Mutating a nanobody against a Bermanella Hpt domain protein

Target, the Hpt domain protein from Bermanella: MSSIDQHQMSELKEIMEDDFQDLIDTYLRDTERKLSDIQQALDAGDSQKVGELAHSLKGASANICALPLSELCATLERQGKSNDLQSSPQILQSIQTEYQSVKTALNQL

Starting nanobody, numbered sequentially along the chain: QVQLVESGGALVQPGGSLRLSCAASGFTNDIYRLRWYRQAPGKEREWVAGMFYLFGDISYEDSVKGRFTISRDDARNTVYLQMNSLKPEDTAVYYCNVRSGGGYWGQGTQVTVSS

Structure prediction before any mutation:
């Protein structure tokens, strides 16, 4: 299972031209900030904030062609919206693991 | 025909506010990135604020953080720069720049902040 859809990424790279590397750098920086914010919201039991941050990361990850990561974020979003964070620590760990795979793949472009 | 048109520049006193517009028309591709730049007389053009449409990421140059705000109206294909607490050093021609299958610049709009 590919962490990045290579066909969609190739199309995105063509569209972005000189802006492509800045797009990647921005995604990586913003995602690391959001992952830290999600951990803080989880620690505080703030399920609404968890849902909002997961929704944002879901959309950003889909837009960078990281569909497996986006699907994990959708799961966390649903948990936050249901006010049921019981398994959210495990999902966040899966998100962080998949993010490292995404980061490695993006850095090799 | 692709067009970017900035508007809203004016003469304003220190502490005042202005709202700039960058209206996009004729684009056949999606807009992926919009940036505001400014150029003061005798200086190089400098980046002010920007948005990646794909992420909704908005970023600002340090000297304008907390005073300037980007927003967008997708129905009008327009991006705004709300400028509050204006200072004389904000005096410049303001340009928008768009990535949409190519890079495009508007003609600029003059902002003058003076007593």
């Amino acid at each position: 299972m590919s962490s990045i859809d290579q066909h969609q990424m190739s199309e995105l790279k063509e569209i972005m031209e000189d802006d492509f590397q800045d797009l990647i750098d921005t995604y990586l920086r913003d995602t690391e900030r959001k992952l830290s914010d999600i951990q803080q919201a989880l620690d505080a039991g703030d399920s609404q904030k968890v849902g909002e941050l997961a929704h944002s990361l879901k959309g950003a990850s889909a837009n960078i062609c990281a569909l497996p990561l986006s699907e994990l974020c959708a799961t966390l979003e649903r948990q936050g919206k249901s006010n049921d964070l019981q398994s959210s620590p495990q999902i966040l760990q899966s998100i962080q693991t998949e993010y490292q795979s995404v980061k490695t793949a993006l850095n090799q472009l | 025909q692709v067009q970017l048109v900035e508007s809203g520049g004016a003469l304003v006193q220190p502490g005042g506010s202005l709202r700039l517009s960058c209206a996009a028309s004729g684009f056949t591709n999606d807009i992926y990135r919009l940036r505001w730049y400014r150029q003061a007389p005798g200086k190089e053009r400098e980046w002010v604020a920007g948005m990646f449409y794909l992420f909704g990421d908005i970023s600002y140059e340090d000297s304008v953080k907390g005073r300037f705000t980007i927003s967008r109206d997708d129905a009008r294909n327009t991006v705004y720069l709300q400028m509050n607490s204006l200072k004389p050093e904000d005096t410049a021609v303001y340009y928008c720049n768009v990535r949409s299958g190519g890079g495009y610049w508007g003609q600029g709009t003059q902002v003058t902040v003076s007593s």

All structures here, and all verdicts on whether binding rises, falls or holds, are computed rather than measured.

1. The template, meaning the best design so far, begins as the starting nanobody. Its Arg35 in CDR1 forms a salt bridge with target Asp19. Does mutating arginine 35 to glutamine make binding worse? Prediction: Yes, worse. No reliable binding pose emerges, probably because neutral glutamine cannot replace the charge pairing.

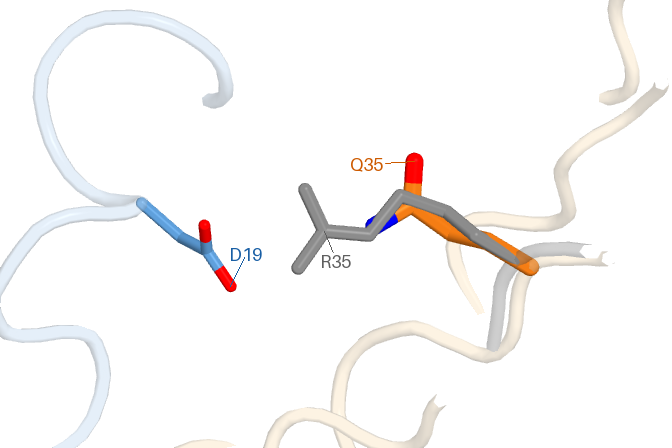
Arginine 35 to glutamine, overlaid on the template's pose near Asp19, with the old side chain gray, the new one orange and target residues blue. These views use one predicted model apiece and draw its polar contacts as dashes; some don't hold up in repeat predictions, and the text doesn't count them.

2. Consider phenylalanine 52 to valine in CDR2, where the ring rests against target Met16, Asp22, Leu23 and Thr26. Does it raise, lower or preserve binding? Prediction: It lowers it. The mutant cannot be placed with confidence. Valine is hydrophobic too, but likely too small to span this patch.

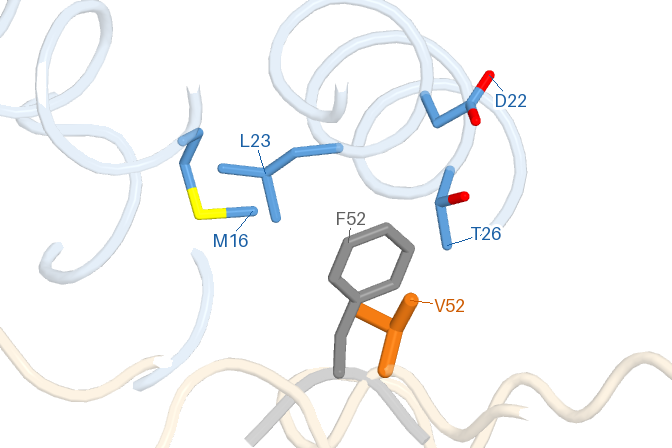
Phenylalanine 52 to valine, with target Met16, Asp22, Leu23 and Thr26.

3. Imagine changing only arginine 33 to alanine, at a CDR1 position that forms salt bridges with target Asp19 and Asp22. How would affinity compare? Prediction: Lower than the template's. No convincing complex forms, presumably because a methyl group offers these acids neither charge nor hydrogen bonds.

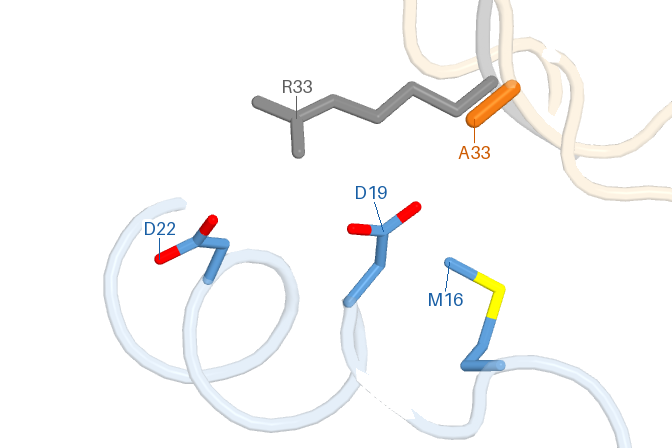
Arginine 33 to alanine, with target Met16, Asp19 and Asp22.

4. Phe55 in CDR2 nestles against target Leu23, Tyr27 and Ala60. Following phenylalanine 55 to tryptophan, how does the nanobody compare with the template? Prediction: It binds worse. Its pose is uncertain, and the double ring may be too bulky for the space among these helical residues.

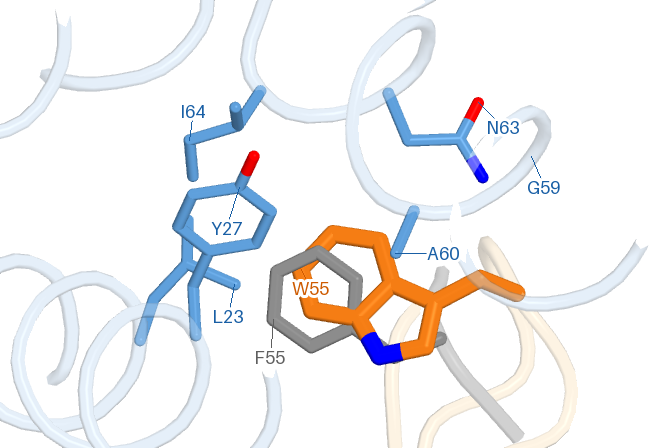
Phenylalanine 55 to tryptophan, with target residues including Leu23, Tyr27 and Ala60.

5. Should phenylalanine 55 to tyrosine, at the same contact with target Leu23, Tyr27 and Ala60, weaken binding? Prediction: Yes, it should. Again there is no dependable pose. The added hydroxyl plausibly brings unwelcome length and polarity into a snug, hydrophobic site.

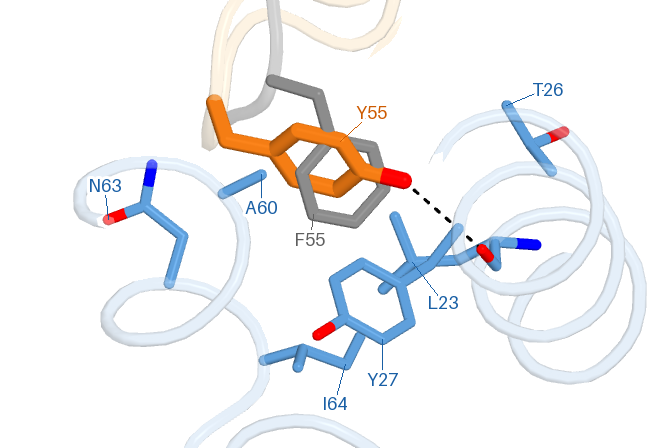
Phenylalanine 55 to tyrosine, with target residues including Leu23, Tyr27 and Ala60.

6. Arg99 in CDR3 lies against target Met16 and Glu17, hydrogen-bonds to the Met16 backbone and forms salt bridges with Glu17 and Asp19. Is the arginine 99 to tyrosine mutant worse at binding than the template? Prediction: Yes, worse. The model finds no trustworthy arrangement. A ring can pack, but probably cannot compensate for the lost positive charge.

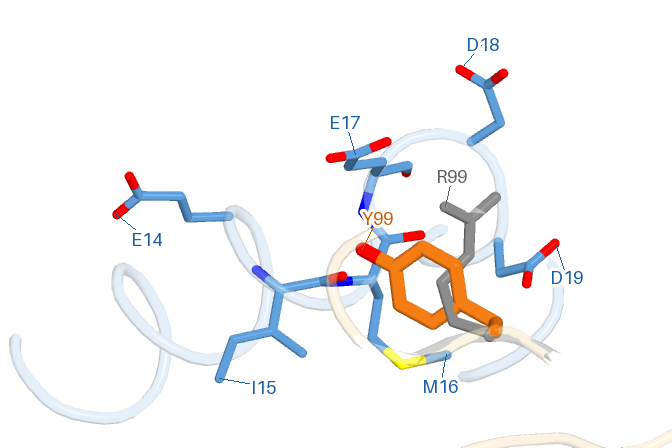
Arginine 99 to tyrosine, overlaid on the template's pose near target Met16, Glu17 and Asp19.

7. Consider tyrosine 32 to glutamate in CDR1, where the ring covers target Ile15 and Met16. Does binding rise, fall or hold? Prediction: It falls. The mutant has no well-defined pose. A carboxylate is likely a poor partner for two greasy side chains, especially on an otherwise acidic surface.

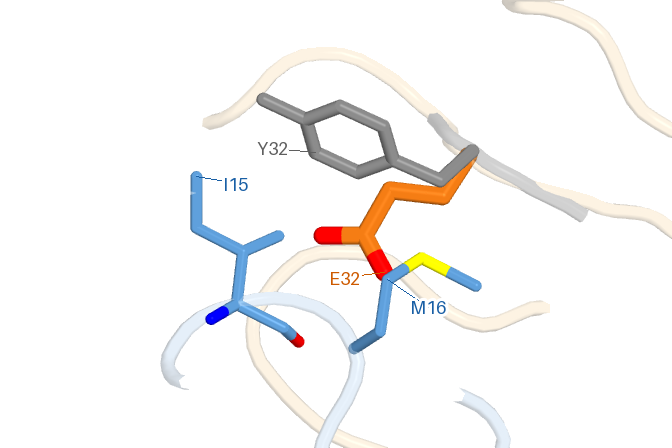
Tyrosine 32 to glutamate, overlaid on the template's pose near target Ile15 and Met16.

8. Suppose the only mutation is arginine 99 to glutamine, replacing the residue that engages target Met16, Glu17 and Asp19. How would affinity compare? Prediction: Lower than the template's. No credible pose is found. Glutamine can still donate hydrogen bonds, which suggests that arginine's charge or reach is what matters.

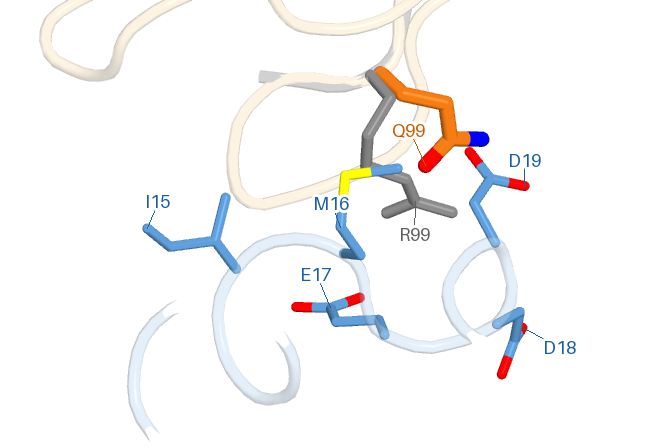
Arginine 99 to glutamine, overlaid on the template's pose near target Met16, Glu17 and Asp19.

9. After tyrosine 32 to threonine, at the contact with target Ile15 and Met16, how does the nanobody fare? Prediction: It binds worse than the template. Its placement is unreliable. Threonine is probably too short and polar to cover the hydrophobic pair.

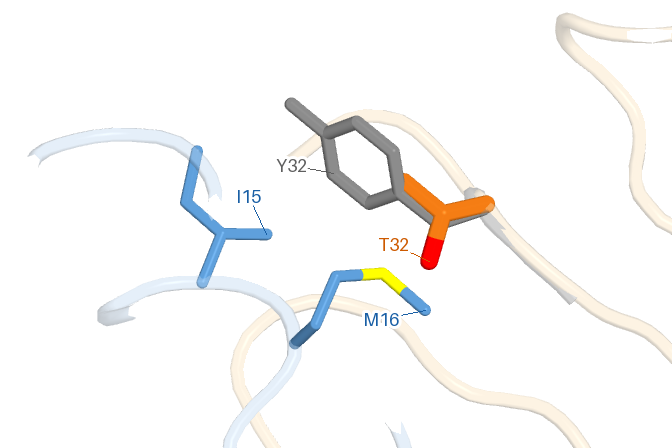
Tyrosine 32 to threonine, overlaid on the template's pose near target Ile15 and Met16.

10. Gly101 in CDR3 only grazes target Ile15 and Glu17. Should glycine 101 to aspartate bind less well than the template? Prediction: Yes, less well. No clear pose results. The new acid may repel target Glu17, or the loop may need glycine's small size and flexibility.

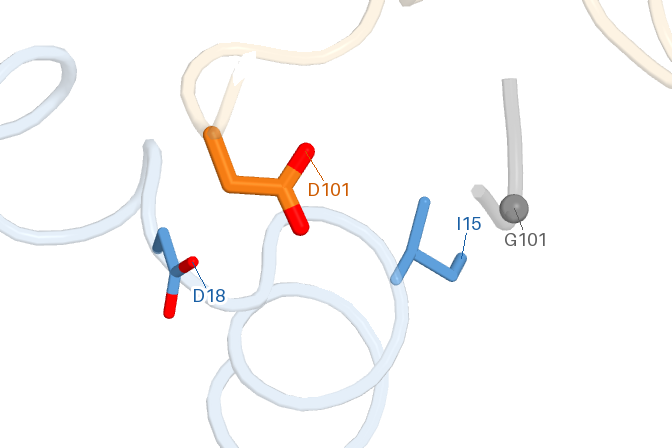
Glycine 101 to aspartate, overlaid on the template's pose near target Ile15 and Asp18.

11. Is tyrosine 32 to leucine, again facing target Ile15 and Met16, worse for binding? Prediction: No, the two are comparable. Leucine keeps both contacts, suggesting that a medium-sized hydrophobic group can stand in for the ring. Nearby, the salt bridge to target Asp22 passes from the nanobody's Arg33 to its Arg35. The template stays unchanged.

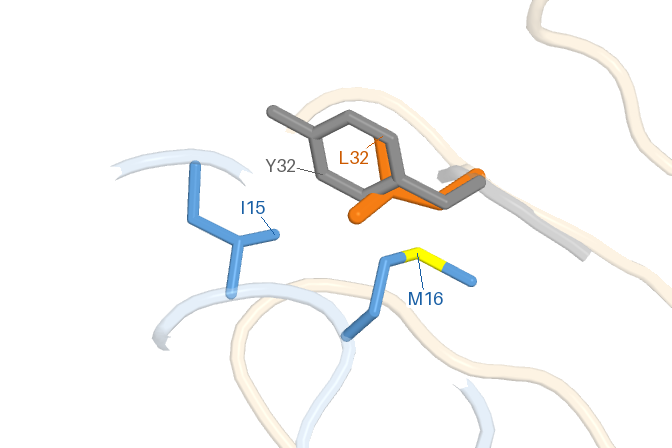
Tyrosine 32 to leucine, with target Ile15 and Met16.

12. Consider arginine 35 to tyrosine, replacing a salt-bridge partner of target Asp19. Does it raise, lower or preserve binding? Prediction: It lowers it. As with glutamine, the complex cannot be modelled confidently. Both replacements are neutral, pointing to a need for positive charge here.

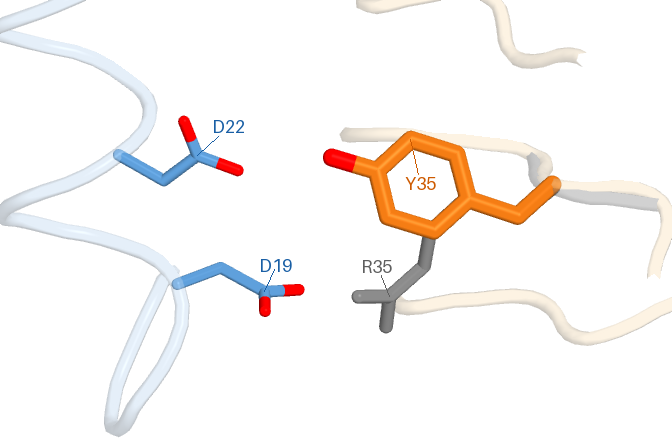
Arginine 35 to tyrosine, overlaid on the template's pose near target Asp19 and Asp22.

13. Imagine tyrosine 32 to tryptophan as the sole change, at the position covering target Ile15 and Met16. How would affinity compare? Prediction: Lower than the template's. The pose becomes uncertain. Since leucine is tolerated, the trouble is probably tryptophan's bulk or shape.

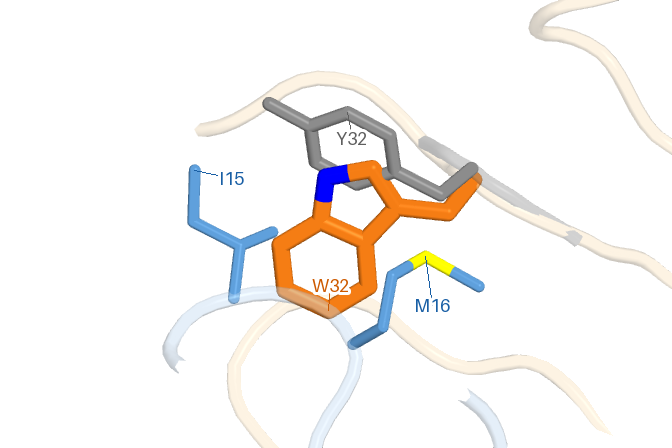
Tyrosine 32 to tryptophan, with target Ile15 and Met16.

14. Following arginine 99 to isoleucine, at the contact with target Met16, Glu17 and Asp19, how does the nanobody compare? Prediction: It binds worse than the template, with no convincing pose. Aromatic, polar and aliphatic replacements all fare alike, so the salt bridges they all give up are the likely reason.

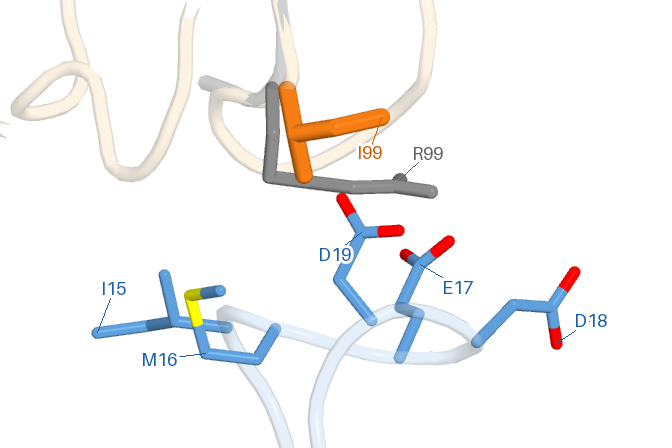
Arginine 99 to isoleucine, overlaid on the template's pose near target Met16, Glu17 and Asp19.

15. Asp57 in CDR2 touches target Thr26 and sits close to target Asp30. Should aspartate 57 to serine weaken binding? Prediction: No, it should bind better. Serine hydrogen-bonds to Asp30, apparently turning repulsion between like charges into an attraction. Elsewhere, the nanobody's Arg35 takes over the salt bridge to target Asp22 from Arg33, and its Arg99 stops packing against target Met16. This mutant becomes the template.

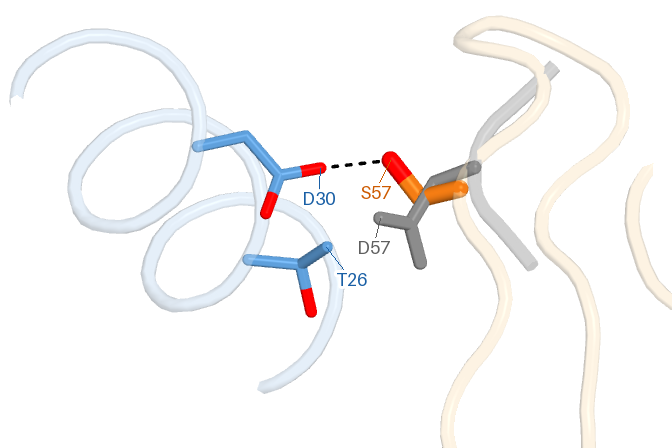
Aspartate 57 to serine, with target Thr26 and Asp30.

16. In the template carrying Ser57, Phe55 contacts target Leu23, Tyr27, Ala60 and Ile64. Is the phenylalanine 55 to leucine mutant worse at binding? Prediction: No, it is better. Leucine keeps the first three contacts, loses Ile64 and gains target Thr26. Given the results with tyrosine and tryptophan, the site seems to prefer a compact, nonpolar side chain. Leu55 joins Ser57 in the template.

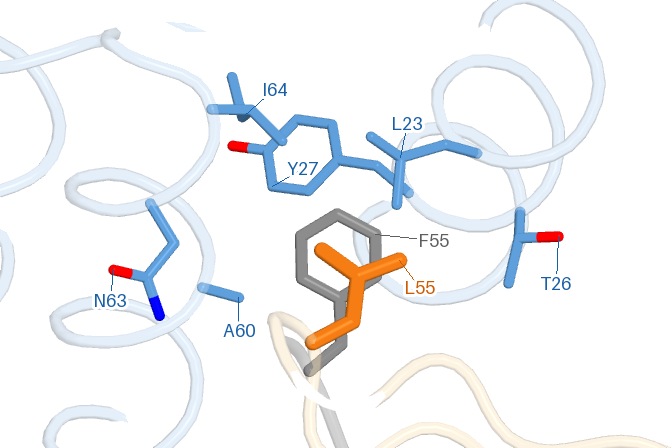
Phenylalanine 55 to leucine, with target residues including Leu23, Thr26, Tyr27, Ala60 and Ile64.

17. Consider phenylalanine 52 to leucine, where the ring spans target Met16, Asp22, Leu23 and Thr26. Does binding rise, fall or hold? Prediction: It falls. Leucine reaches only Thr26. Together with the valine result, this suggests that the patch needs the breadth of the ring, so the template keeps Phe52.

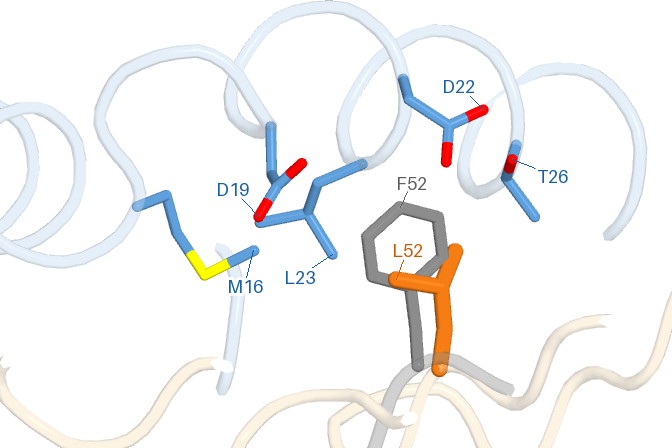
Phenylalanine 52 to leucine, with target residues including Met16, Asp22, Leu23 and Thr26.

18. Imagine tyrosine 32 to leucine, facing target Ile15 and Met16, now in the template with Leu55 and Ser57. How would affinity compare? Prediction: Higher than the template's. Leucine packs against the same two residues, and the mutation is kept. The contacts do not explain why it helps now after making little difference earlier, but its effect appears to depend on the rest of the design.

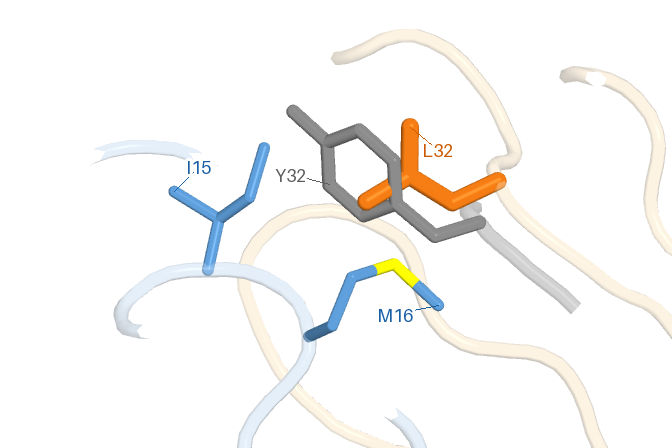
Tyrosine 32 to leucine, with target Ile15 and Met16.

The best design overall combines aspartate 57 to serine, phenylalanine 55 to leucine and tyrosine 32 to leucine. It is predicted to bind far better than the starting nanobody, although confidence in its modelled interface is only moderate.

Final nanobody: QVQLVESGGALVQPGGSLRLSCAASGFTNDILRLRWYRQAPGKEREWVAGMFYLLGSISYEDSVKGRFTISRDDARNTVYLQMNSLKPEDTAVYYCNVRSGGGYWGQGTQVTVSS

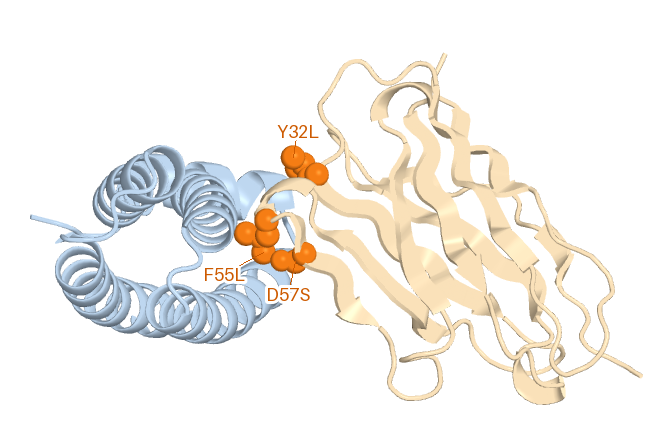
The final complex, with the target pale blue, the nanobody pale orange and the mutated side chains Leu32, Leu55 and Ser57 as orange spheres.

The predictions favor a binder that meets this target's acids with positive charge. In the final model, the nanobody's Arg33 pairs with target Asp19, Arg35 with Asp19 and Asp22, and Arg99 with Glu17 and Asp19. Every neutral replacement tried at these positions is predicted to weaken binding. Acidic side chains are best avoided at nanobody positions 32, 57 and 101: position 57 does better with a small hydrogen-bond donor facing target Asp30, and position 101 with its glycine.

For the hydrophobic contacts, the predictions favor a size matched to each site. Nanobody position 52 wants the phenylalanine ring across target Met16 and Leu23, where valine and leucine fall short. Position 32, over target Ile15 and Met16, and position 55, against target Leu23, Thr26, Tyr27 and Ala60, do best with leucine. Tryptophan is disfavored at both, as are threonine at 32 and tyrosine at 55. The nanobody's Leu54 also packs against target Leu23 and Asn63 and makes a backbone hydrogen bond with the latter, but no mutant tests its importance.